Biochemist: Which surface does this 67-residue minibinder cover on its target, the ribonuclease P protein component from Rhodobacterales?

The target sequence is: MIKAPLLKPAALCPDAAGLLRIKDRPDFLRAARARKQPSPAFLLQARRRAETEPWPAEAIRVGFTCSKKVGNAVARNRAKRRLREIARLCLPHLGKPGWDYVLIGKAGATATRDFTRLQDDLRDALTRIHTSRRRGPPPDPAGAPQP

The starting binder is: GISKRELIRRLKEFQSILYRRARAEIFSREGQREIERFARFFRRLLRIFEREGPEEAERELEEYIAQ

Structure prediction before any mutation:
């Protein structure tokens, strides 16, 4: 006899957005060509996924990179841990469904900046990268759907 | 036959169900592996659509869902 699945759907409200991890190099490259927002201790990249991409439409995905210039493996892992923590605190509330975000560490600064300020930096960066002012009305006023 | 846009819509509907079930395991390896496995199927099914046609792609989708 097959046992019932071990799911607890009532224990997790749908409003608690989980974060998926970006693992594929092409997705990192796509984010690198998209919008960027500098911050004192990291660079934020953000892009909206196309409908044809094979990820859940409501998912927020996040990736982390620290180049070899950040330091040895221990230093890079420390920087990534701090970036992961601020992402967990900020992206479920400030990230947009269907978007990929990448946080890129900076040598020294990511590991040493005051954590509360690091967290505020990400809130600021997310606000700024999504505060896109549309340049006037759409150029085609008759009958066409807006992008 | 089913259009490519409609096939993608059906894939996304099933993926949403999987994602809600997997969300109990946020950041878990098992939850993310399930989503990644479906992403591979998603890509494969679009290739079947292009190479074999809409009827074969729809049959493959229905068979996957029935498992």

Structural biologist: Two binder helices and their connecting loop cover mainly two target stretches, Gly18 to Lys23 and Glu51 to Ala59. Every structure and outcome here reflects a computed view of the interface, not a laboratory measurement.

Biochemist: Each trial builds on the best design so far, the incumbent. What does F27V do in the binder's loop?

Structural biologist: It comes out about level in the prediction. Phe27 rests against target Leu19 and Arg88, whereas valine meets target Gly18, apparently an even trade. The starting design remains the incumbent.

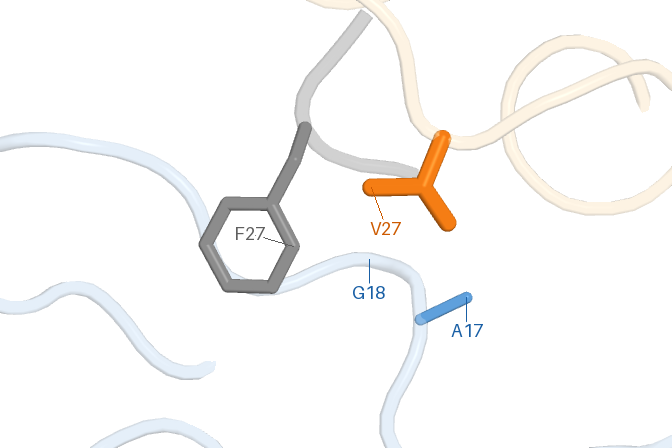
F27V near target Ala17 and Gly18, with the old binder overlaid on the new pose, the old side chain gray, the new one orange and target residues blue. Throughout, dashed lines are the polar contacts of just the one model drawn; a bond that most other predictions lack is treated as absent in the text.

Biochemist: And its loop neighbor, I26G?

Structural biologist: That is predicted to bind far better and becomes the incumbent. Ile26 lies against target Gly18, while glycine only grazes target Ala16. Binder Phe27 takes over at Gly18, although binder Tyr19 loses target Leu20. Removing a branched side chain may let the loop settle more comfortably.

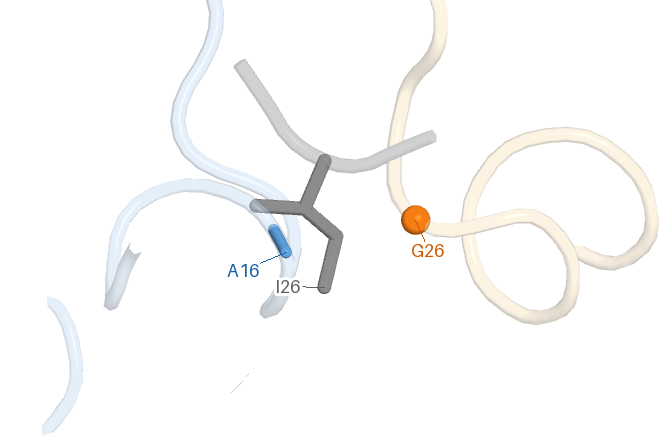
I26G near target Ala16, with the old binder overlaid on the new pose.

Biochemist: What about Y19N, in the first helix?

Structural biologist: It falls far behind in the prediction. Tyr19 spans target Pro56, Glu58 and Ala59, but asparagine reaches only Pro56, and binder Ser16 loses its hydrogen bond to Glu58. The broad ring probably supplies coverage that a short amide cannot.

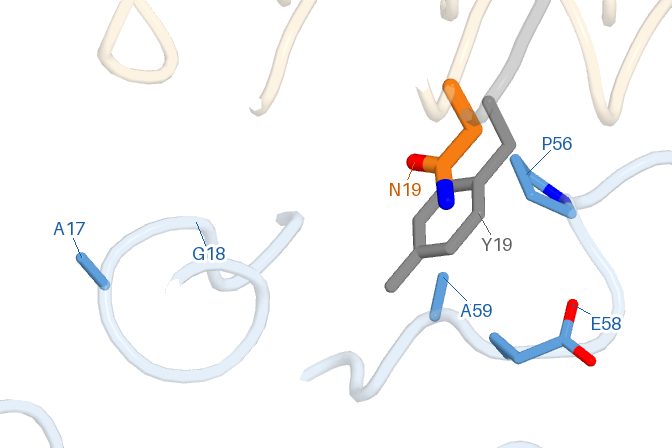
Y19N with target Gly18, Pro56, Glu58 and Ala59.

Biochemist: How does A39H fare in the second helix?

Structural biologist: It is expected to be a weaker binder. Histidine keeps alanine's contacts with target Pro54 and Trp55 and adds a hydrogen bond to the Pro54 backbone, but the binder shifts. Accommodating the ring may cost more than that bond returns.

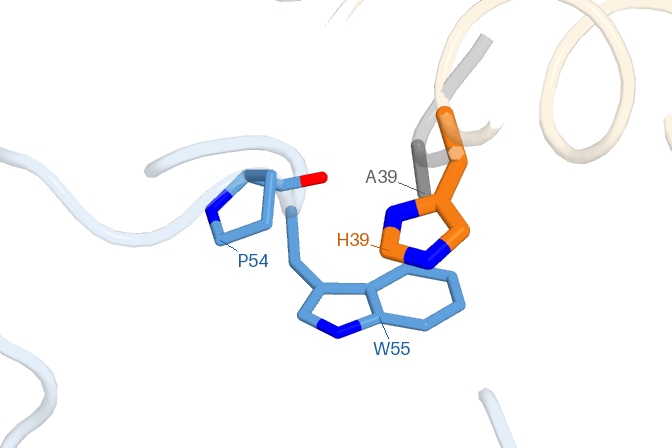
A39H beside target Pro54 and Trp55.

Biochemist: What happens with G26I+F42N?

Structural biologist: The pair is predicted to diminish binding greatly. In a shifted pose, the restored Ile26 meets target Glu58 and Ile60. In the second helix, Asn42 trades phenylalanine's packing against target Thr52 and Pro54 for a hydrogen bond to the Pro54 backbone. Undoing the favorable glycine plausibly contributes, but this trial cannot separate the effects.

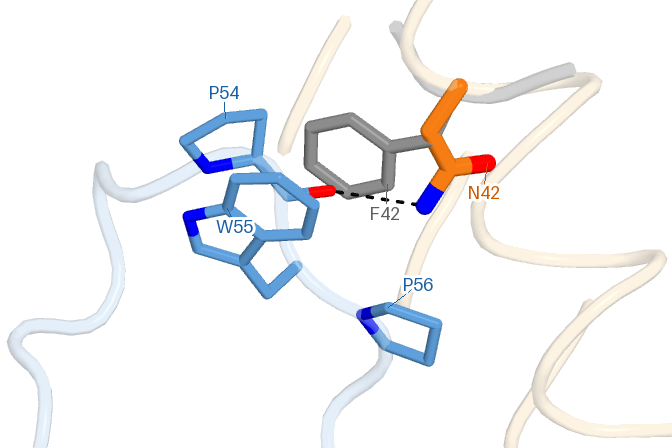
F42N near target Pro54, Trp55 and Pro56, with the old binder overlaid on the new pose.

Biochemist: And Q15Y+R23E, both in the first helix?

Structural biologist: That variant is predicted to bind far worse. Gln15 hydrogen-bonds to the target's Pro54 backbone and lies against Trp55 and Pro56; tyrosine keeps Pro56 but bonds to the backbone of target Leu12. Glu23 loses arginine's faint touch on target Ala17. The binder moves, and its Lys12 loses hydrogen bonds to target Glu51 and Trp55. Either substitution could be responsible.

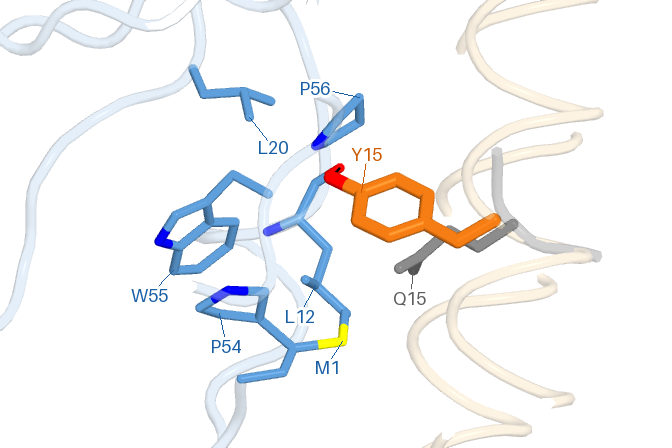
Q15Y with target Leu12, Pro54, Trp55 and Pro56, the old binder overlaid on the new pose.

Biochemist: What does R23L do alone?

Structural biologist: It comes out ahead in the prediction and joins Gly26 in the incumbent. Arginine skims target Ala17 and leucine skims Gly18, so direct contact explains little. Binder Phe27 gains packing against target Leu19, suggesting an indirect benefit through the loop.

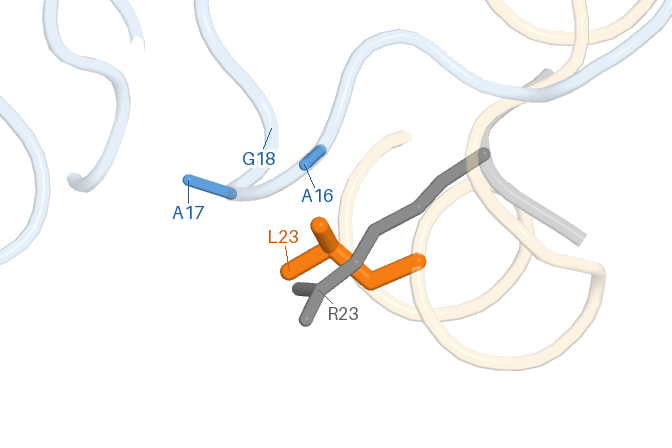
R23L near target Ala16, Ala17 and Gly18.

Biochemist: How about I8Q+Q32E, one in each helix?

Structural biologist: The result is expected to be a much weaker binder. Ile8 sits against target Thr52, which glutamine hardly reaches. Binder position 32 exchanges a glancing contact with target Asp15 for equally faint ones with Leu20 and Arg21, and the pose changes. Lost nonpolar packing may matter, as may the added charge.

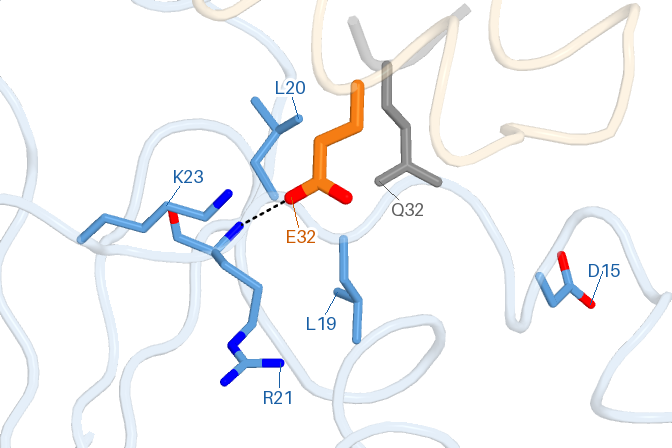
Q32E with target Asp15, Leu20 and Arg21.

Biochemist: What comes of Q15A+R29E?

Structural biologist: Together they are predicted to boost binding, and both enter the incumbent. Ala15 retains target Pro56 while giving up Trp55 and the Pro54 hydrogen bond. Position 29, in the binder's second helix, has no stable target contact before or after, and binder Glu36 gains packing against target Lys23. Glutamine's bond seems dispensable, though neither substitution can take sole credit.

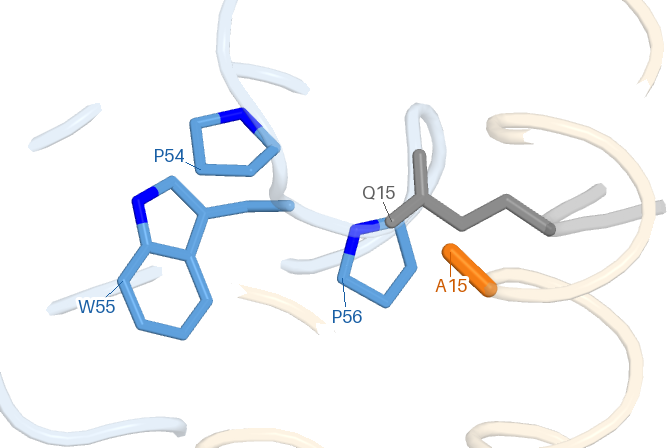
Q15A beside target Pro54, Trp55 and Pro56.

Biochemist: And F42M?

Structural biologist: It is predicted to bind worse. Phe42 covers target Thr52 and Pro54, while methionine holds only Pro54. A flexible chain seems a poor replacement for the flat ring.

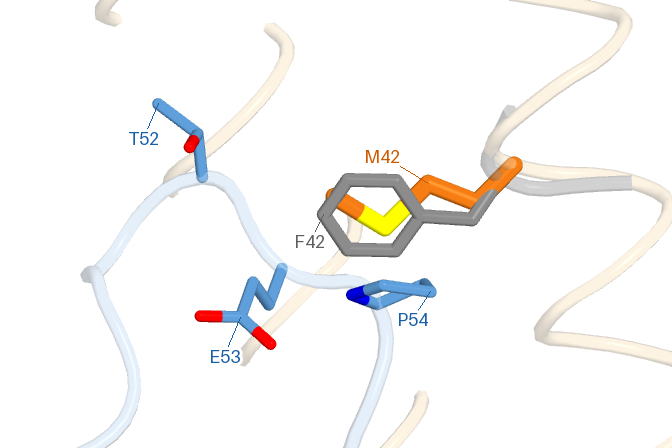
F42M near target Thr52, Glu53 and Pro54.

Biochemist: Where does F27A+E36Y land?

Structural biologist: Behind the incumbent in the prediction. Ala27 loses the ring's contacts with target Gly18, Leu19 and Leu20. In the second helix, Tyr36 still lies against target Lys23 and Trp55, but replaces the Lys23 salt bridge with hydrogen bonds to target Arg61 and the Arg21 and Lys23 backbones. These apparently fail to offset the combined losses.

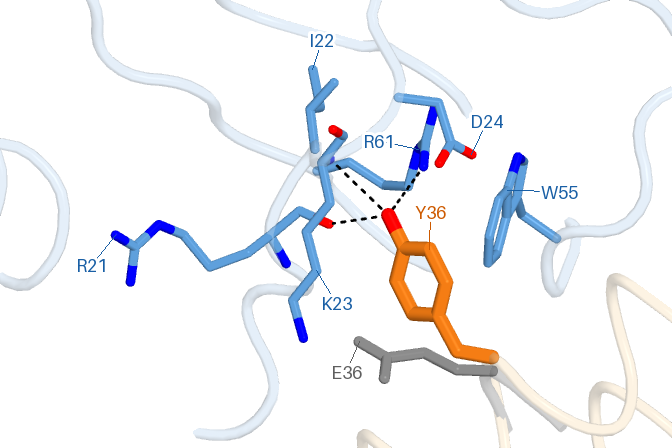
E36Y with target Arg21, Lys23, Trp55 and Arg61.

Biochemist: What does F42I give?

Structural biologist: It is predicted to diminish binding. Like methionine, isoleucine keeps target Pro54 but loses Thr52. The binder also shifts, its Ile35 leaving target Trp55. Hydrophobicity alone appears insufficient at position 42.

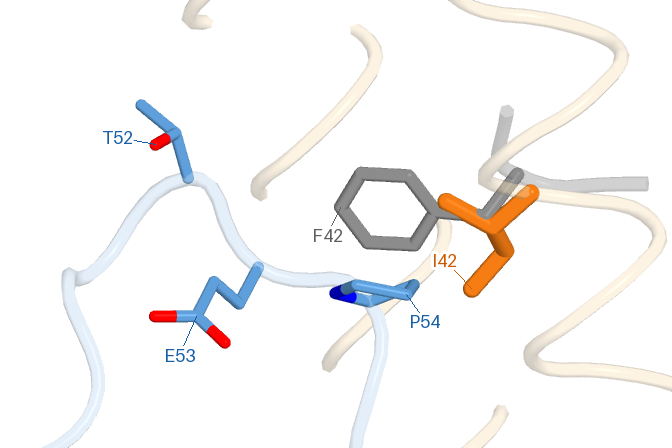
F42I near target Thr52, Glu53 and Pro54.

Biochemist: How does Y19E+A24L do in the first helix?

Structural biologist: It comes out far behind in the prediction. In the incumbent, Tyr19 hydrogen-bonds to the target's Gly18 backbone and covers Pro56, Glu58 and Ala59, while binder Ala24 has no lasting target contact. The variant cannot be placed reliably, so its contacts are unknown. Replacing the ring with a carboxylate near target Glu58 is a plausible, unisolated cause.

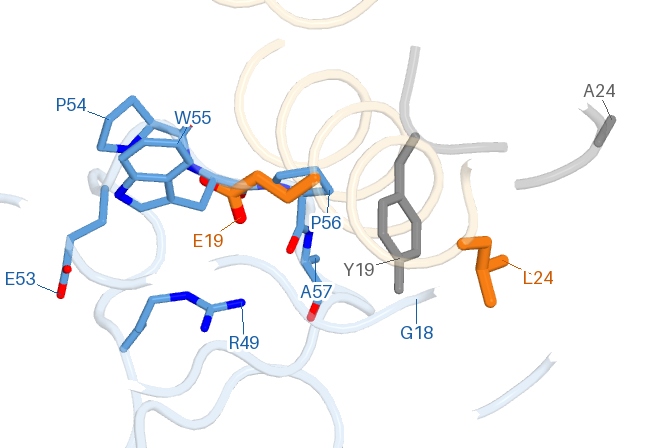
Y19E+A24L overlaid on the earlier design's pose, with target Gly18, Trp55 and Pro56.

Biochemist: And E36V+A39W?

Structural biologist: This is expected to be a far weaker binder, again with no trustworthy placement. Valine cannot form Glu36's salt bridge to target Lys23, and tryptophan may crowd target Pro54 and Trp55, where alanine fits. Both explanations are inferences.

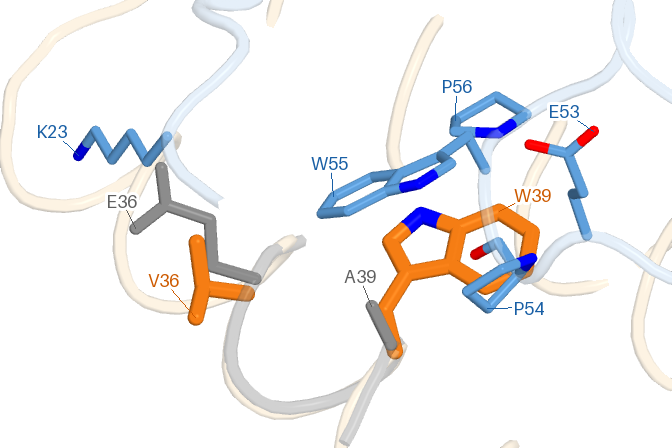
E36V+A39W overlaid on the earlier design's pose, with target Lys23, Pro54 and Trp55.

Biochemist: What about Q32W+A39L?

Structural biologist: It is predicted to bind much worse. Gln32 only brushes target Leu19, whereas tryptophan settles against Gly18 and Leu20. Leu39 meets target Trp55 and Pro56 instead of Pro54 and Trp55. The binder shifts, its Phe27 losing target Leu19 and Leu20 and its Ile35 losing Leu20. The added bulk seems to displace existing packing.

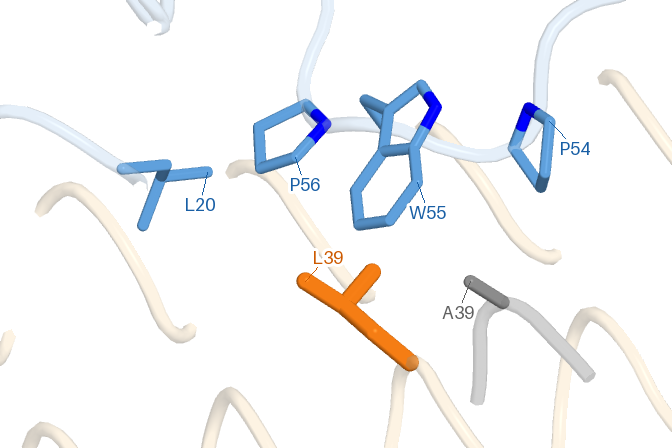
A39L with target Leu20, Pro54, Trp55 and Pro56.

Biochemist: What does R43N do in the second helix?

Structural biologist: Predicted binding is essentially unchanged, so the incumbent keeps arginine. Asparagine preserves contact with target Pro54 but loses the salt bridge to target Asp24, suggesting that this bridge adds little.

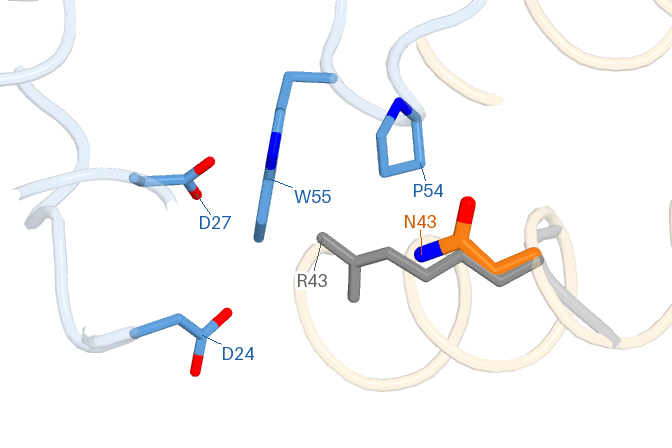
R43N near target Asp24 and Pro54.

Biochemist: Which design is best overall?

Structural biologist: The one carrying Q15A+R23L+I26G+R29E. It is predicted to bind far better than the start, with a confidently modelled interface.

Its sequence is: GISKRELIRRLKEFASILYRRALAEGFSEEGQREIERFARFFRRLLRIFEREGPEEAERELEEYIAQ

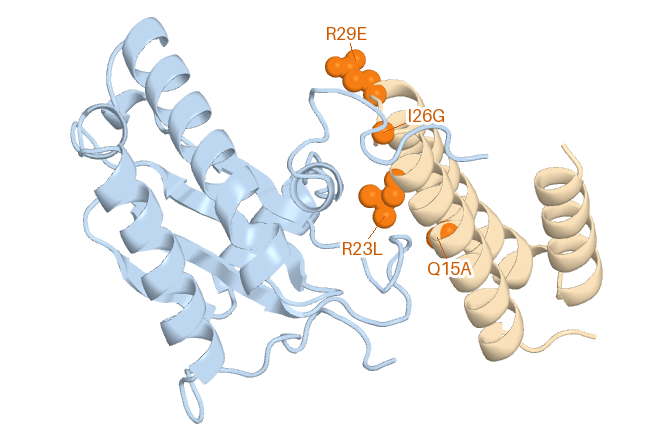
The final complex, with the target pale blue, the binder pale orange and side chains that differ from the start as orange spheres.

Biochemist: So what does this target want from a binder?

Structural biologist: The predictions favor close packing around the target's Pro54, Trp55 and Pro56, with aromatic rings at binder positions 19 and 42 and a small alanine at 39. They also favor glycine at 26 and leucine at 23, perhaps because these help binder Phe27 cover target Gly18 to Leu20, although valine at 27 does about as well in the starting design. Alanine at 15 and glutamate at 29 are supported only as a pair.

Binder Ile8 and Ile35 add nonpolar packing, and binder Lys12 bonds to the target backbone. Binder Ser16 and Arg20 engage target Glu58, and binder Glu36 pairs with target Lys23, though none of these binder positions is tested alone. Position 43 tolerates losing its charge. The predictions argue against a short polar residue at 19, nonaromatic replacements at 42 and bulk at 39, even when the substitution brings a new hydrogen bond.